# A minibinder on a phage tail assembly chaperone

The surface covered by the binder had two main parts: a helical face, with nonpolar side chains set among charged ones, and a patch of strands and loops near the N-terminus. It belonged to a phage tail assembly chaperone protein from an unclassified Pseudomonas, or possibly to one domain of it.

Target sequence: MGVYFDPVSLGFIPEAWRTDGTYTEETWPENAVLLDGEQEDQFWKREPPTGKQLGAANGLPAWVDPSPLTPMELAVAERLWRDREIEQIKWLRERHRDQQEIGGETAITAEQFGELLVYMQALRDWPQSDEFPDMEFRPIAPPWIAEQTQ

Starting sequence of the 92-residue minibinder: SRRRRLEAARRVVELLRAARRGDIDEAERILEQLYRAGWGPGNESDIELALAMFRETMEEPDSVDPEALSPRVLRLLIAGAARALAEARRRQ

Here is the predicted structure of the unmutated complex.
């Protein structure tokens, strides 16, 4: 069973779909190319090599270097980073509050807790920053956080 | 072509609406239509970004302008949809 590759969509179309009524002459991707067995084995339903992504070269599939993120992708990626960062550190806030409720010693100082809250608020506000989504301007974590998470 | 891209974009918006209301069967039907139109799953290497793109966009599907969706964004949304729907189906 063979497969076409469409270099426009970077999609693969099973050969049977060309003749089973799925496509008309008008809807068939005009640049689609039927792959040979070696090309099919290399690219169809295969995980990209480390550090590569699927692309097109001369109308055929190729493993290419990742392209730069579009503005929309970059914004989503920065919000994803922000969400992950909050998730990784929120336990520090919860532990401190639990320890305060119990009474007695806390693992971090009140000054460190204040720094944590300021950092978490900066993370929540990151998407509204004028510098967003430029990763060089991400909120900077207090240095002591790395000691607690590793 | 632009016509094919715009048609795919409109189907992606309908997929987002179906997914938002929890209609997994309808969302999967639309996903199959996208596959049959040549927008089948590529070898998307950034599945975490694809999922994030899909989940963010699904929160307000009516705010999406189909004409503004580039082919790369479409591929990410479709890949993210495929992964999210597979996860949702396994929980049923």

All structures and binding effects here are model predictions, not experimental findings. Each design was made from the best one so far, called the baseline, and compared with it. All replacements were in the binder.

## The helical face and the N-terminal patch

The first design combined Y35S+E56A, and predicted binding was much weaker. Binder E56, in helix 3, had lain against target V76 and formed a salt bridge with target R79, while Y35, in helix 2, had only grazed target W17 and Y23. The variant could not be placed reliably. Removing the acid opposite R79 was a plausible cause, though the tyrosine may also have mattered.

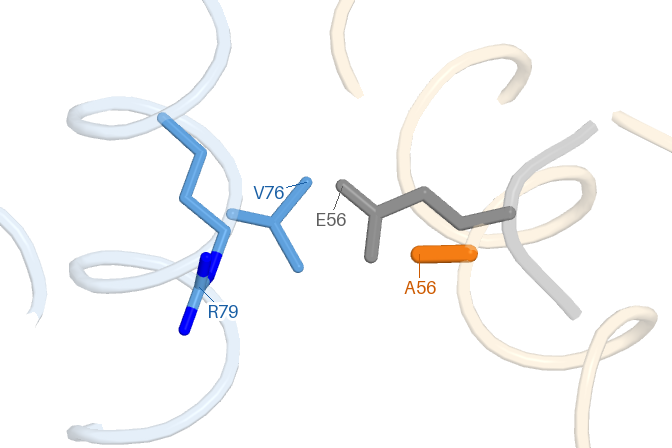
E56A is shown with target V76 and R79, with the old side chain gray, the new one orange and target residues blue. Only one of the repeated predictions is pictured each time, with dashes for its possible hydrogen bonds; the description keeps to bonds found in a majority of the models.

With R36S+A37I, in helix 2, computed binding went down. Binder R36 had rested on target W17 and T22, paired with the charge of D20, and made hydrogen bonds to T22 and, through the backbone, Y23. Its neighbor A37 had just brushed target Y23. The new binding mode was uncertain, but serine lacks arginine's reach and charge, and isoleucine may have added crowding.

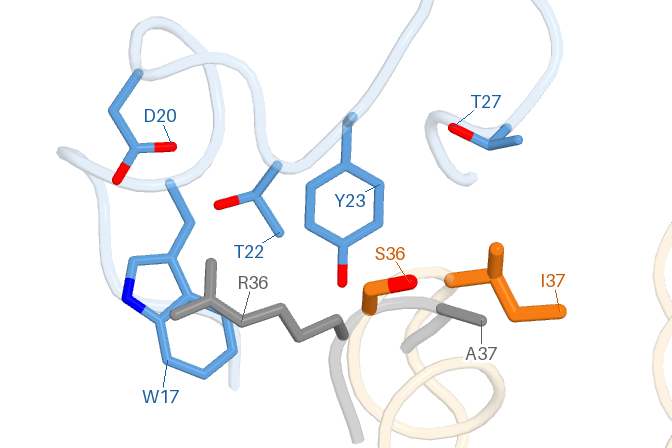
R36S+A37I is shown with target W17, D20, T22, Y23 and T27.

The predicted effect of A52F was strongly negative. The alanine's methyl group, on helix 3, had sat against target L80, and no dependable arrangement emerged with phenylalanine. A ring can suit a leucine chemically, so the likelier problem was a lack of room between the helices.

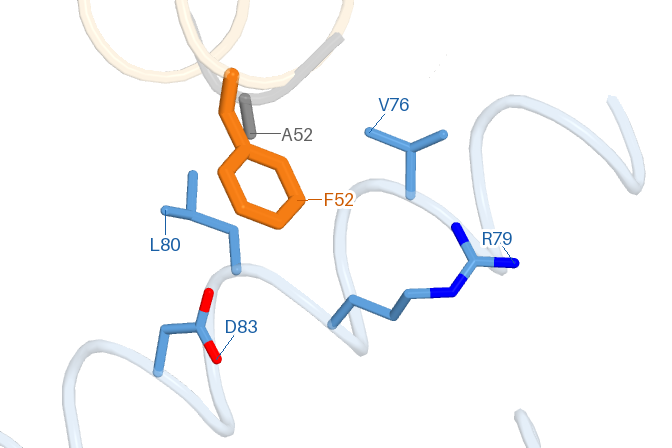
A52F is shown with target V76, R79, L80 and D83.

R4K, in helix 1, gave lower predicted affinity. The arginine had formed a salt bridge with target D6 and leaned on target P29. Lysine kept the charge, yet the position of the binder became uncertain. Arginine's longer reach and flat guanidinium group may have served these partners better than a compact amine could.

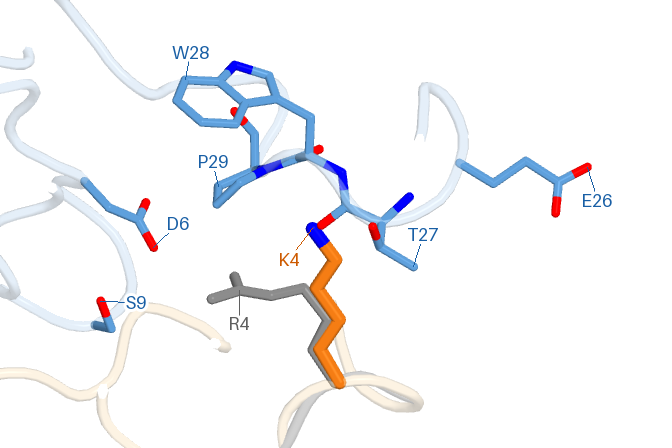
R4K, laid onto the earlier design's pose, is shown with target D6, S9, E26, T27, W28 and P29.

For R36I+G38L, predicted binding was weaker, and the complex was not modelled with confidence. Isoleucine could not supply the charge that R36 had offered target D20. Binder G38, in the loop after helix 2, had made backbone hydrogen bonds to target S9 and Y23, which a bulky leucine might have disturbed. The two effects could not be separated.

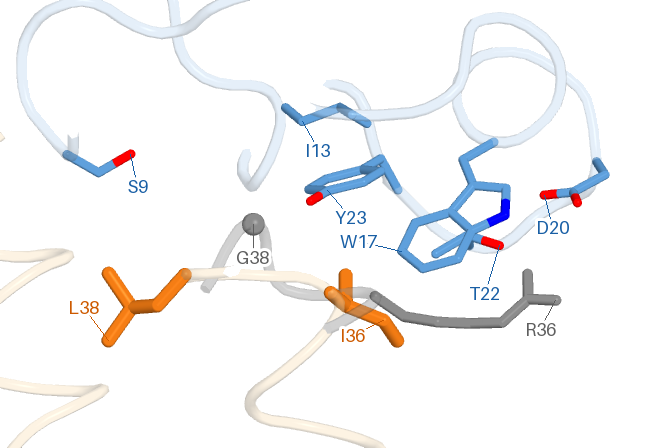
R36I+G38L is shown with target S9, I13, W17, D20, T22 and Y23.

Computed binding fell sharply with E32R+M53V. Binder E32, in helix 2, had no lasting contact with the target, whereas M53 reached from helix 3 to target M72 and V76. The variant had no trustworthy placement. Valine is shorter than methionine and less suited to a helix, which could explain the loss, but so could the charge reversal at 32.

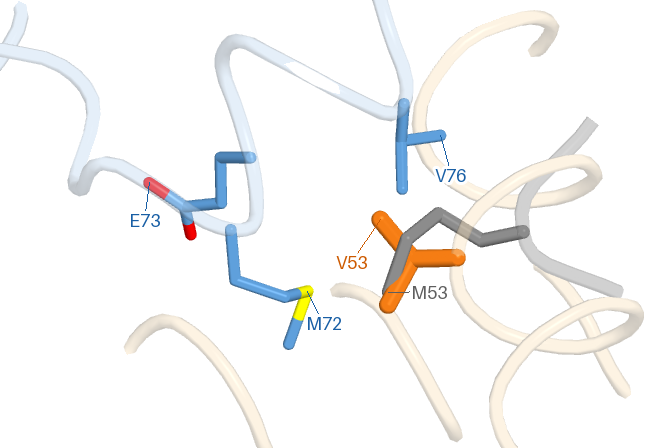
M53V is shown with target M72, E73 and V76.

R36Y on its own was inferior by the score. Tyrosine still lay against target W17 and T22, and the backbone hydrogen bond to Y23 survived. Gone were the salt bridge to target D20 and the hydrogen bond to T22, suggesting that arginine's polar tip contributed something that packing alone could not replace.

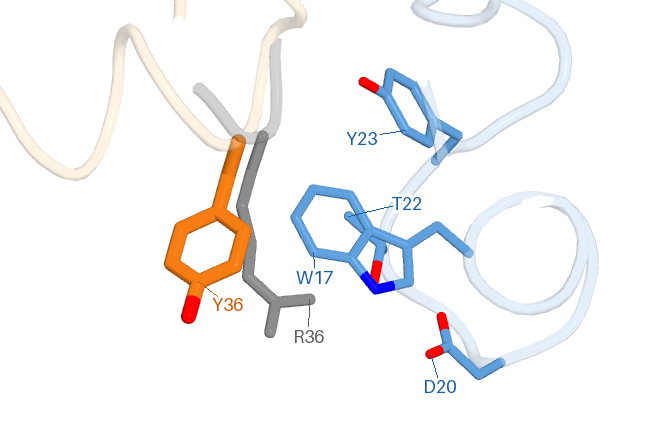
R36Y is shown with target W17, D20, T22 and Y23.

## Helix 4 and target E73

Next came V13I+V73S, for which predicted affinity was much higher. Binder position 13, in helix 1, made no persistent target contact with either side chain. In helix 4, V73 had only skimmed target T70 and M72, whereas the serine formed a hydrogen bond with target E73. Binder R72 also gained a hydrogen bond to the backbone of target S67 and packing against target L69.

A hydroxyl beside a carboxylate offered the most direct explanation, although isoleucine might have helped within the binder's fold. Both replacements entered the baseline.

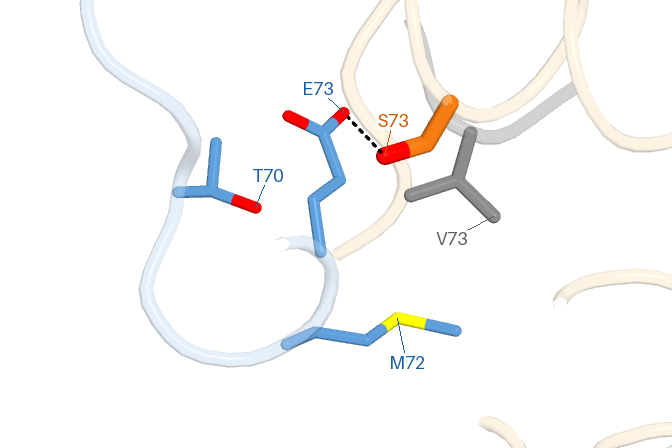
V73S is shown with target T70, M72 and E73.

L76R, a turn further along helix 4, had a positive predicted effect. Leucine had merely packed against target E73, while arginine kept that contact and added a salt bridge, a natural match for an acidic partner.

Other contacts shifted too. Binder R72 exchanged its hydrogen bond to the target S67 backbone for one to the L54 backbone and lay against Q53. Binder A37 gained a backbone hydrogen bond to target Y23, while G38 lost its bond to target S9 and M53 left target M72. This design became the baseline.

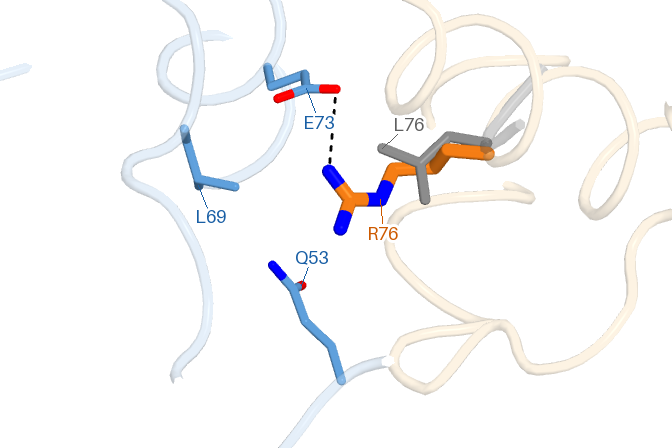
L76R is shown with target Q53, L69 and E73.

## Helix 3 and the loop before it

With A52W, computed binding dropped steeply. The close contact between alanine and target L80 gave way to a complex with no reliable geometry. Tryptophan thus behaved as phenylalanine had, supporting the inference that this site could not accommodate a large ring.

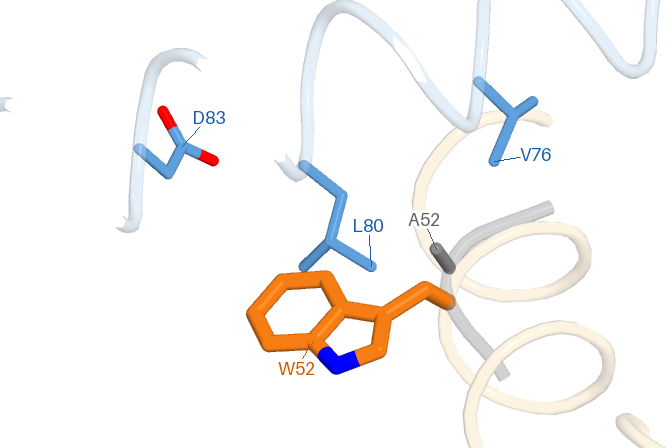
A52W is shown with target V76, L80 and D83.

The pair L49N+A52S was far inferior by the score, and its placement remained unresolved. In the baseline, binder L49 nestled against target L69, V76 and A77, with A52 against L80 a turn away. Polar groups on this greasy surface would probably give up water without finding hydrogen-bond partners. Serine is small, so crowding seemed less likely here, but neither replacement was tested alone.

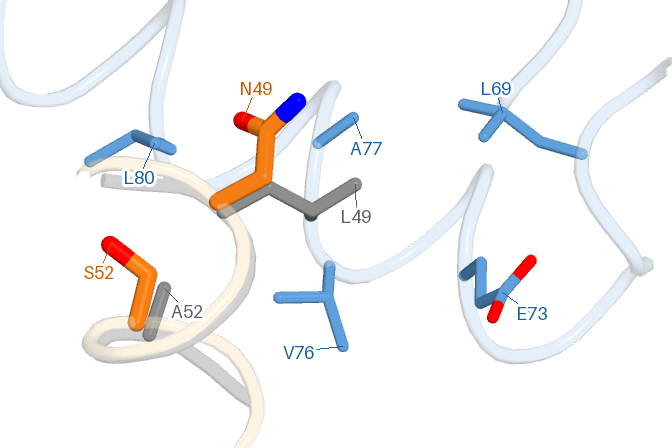
L49N+A52S, laid onto the earlier design's pose, is shown with target L69, E73, V76, A77 and L80.

G38N+A86E left predicted affinity about the same. Asparagine kept the loop's backbone hydrogen bond to target Y23, added hydrogen bonds to D6, S9 and the F12 backbone, and packed against G11 and I13. Binder position 86, in helix 4, had no stable target contact before or after.

Elsewhere, binder N43 gained contact with target W63, but R4 lost its salt bridge to target D6, A37 its backbone bond to Y23, and R75 its packing on L10. Gains and losses may have cancelled, and the baseline was retained.

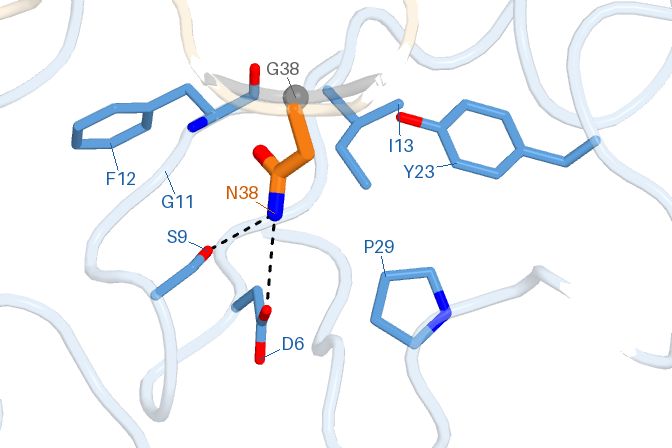
G38N is shown with target D6, S9, G11, F12, I13, Y23 and P29.

## Around the start of the target helix and the D20 loop

R76S lowered predicted affinity. Binder R76 had both packed and formed a salt bridge with target E73, whereas serine held no regular contact with the target. Binder R72 returned from target Q53 and L54 to the S67 backbone, and A37 lost its bond to target Y23. Renewed contacts of binder G38 with target S9 and N43 with W63 evidently did not compensate. Serine had reached the glutamate from position 73, but from 76 it was apparently too short.

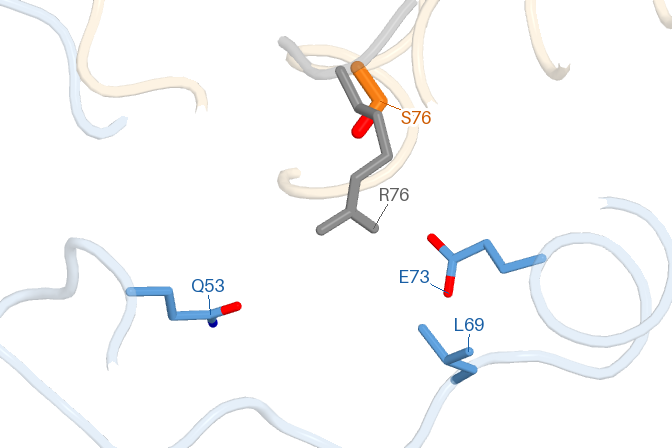
R76S is shown with target Q53, L69 and E73.

Predicted binding was far weaker for R36Y+L49D, and no credible binding mode was obtained. Tyrosine again removed the charge facing target D20, while aspartate put a carboxylate where leucine had met target L69, V76 and A77. R36Y alone had cost less on the earlier baseline, so burying an acid in that nonpolar patch probably added to the penalty.

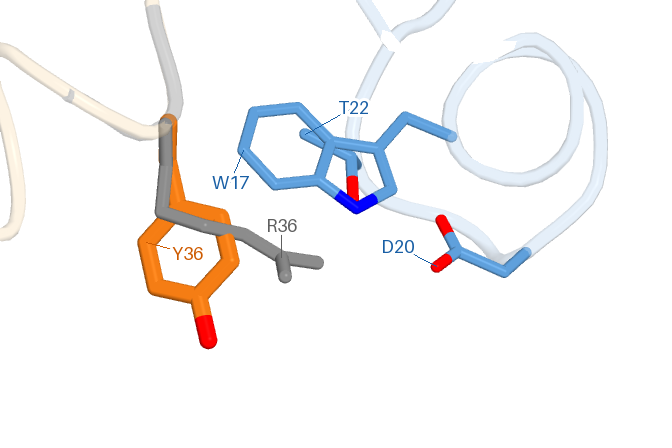
R36Y, in the variant laid onto the earlier design's pose, is shown with target W17, D20 and T22.

L69S, in the binder loop before helix 4, made essentially no difference to computed binding. The leucine had only fleeting contact with target M72, and serine had none that persisted. Binder M53 regained target M72, while S73 lost its hydrogen bond to target E73. The leucine appeared dispensable, and the unchanged outcome cautioned against crediting that hydrogen bond alone for the earlier gain. The baseline stayed in place.

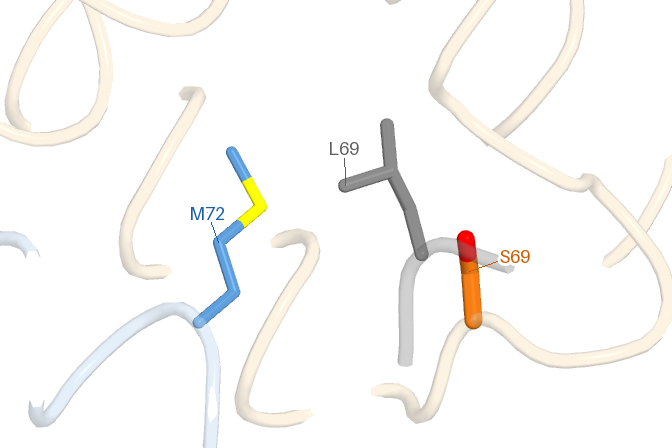
L69S is shown with target M72.

## The interface as a whole

The best design carried V13I+V73S+L76R. Its predicted binding was much stronger than that of the starting design, and its interface was modelled with confidence.

Final sequence: SRRRRLEAARRVIELLRAARRGDIDEAERILEQLYRAGWGPGNESDIELALAMFRETMEEPDSVDPEALSPRSLRRLIAGAARALAEARRRQ

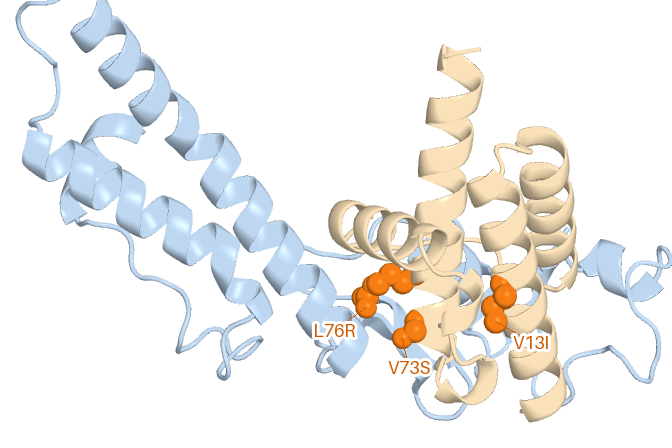
The final complex is shown with the target pale blue, the binder pale orange and side chains that differ from the start as orange spheres.

On the target's helical face, the predictions favored a nonpolar center: binder L49 against target L69, V76 and A77, a small A52 against L80, and a long M53 against V76. Complementary charges bordered it, with binder E56 facing target R79 and E48 facing R84. The evidence for 49, 53 and 56 came from paired replacements, and 48 was never varied.

Target E73 was best served by arginine at binder position 76, and serine at 73 belonged to the pair with the largest predicted gain. On the N-terminal patch, the predictions favored arginines at binder positions 4 and 36, which combined packing with salt bridges to target D6 and D20. They disfavored large rings at 52, polar or acidic groups in the nonpolar center, and giving up the arginine at 4, 36 or 76, even for lysine in the case of position 4.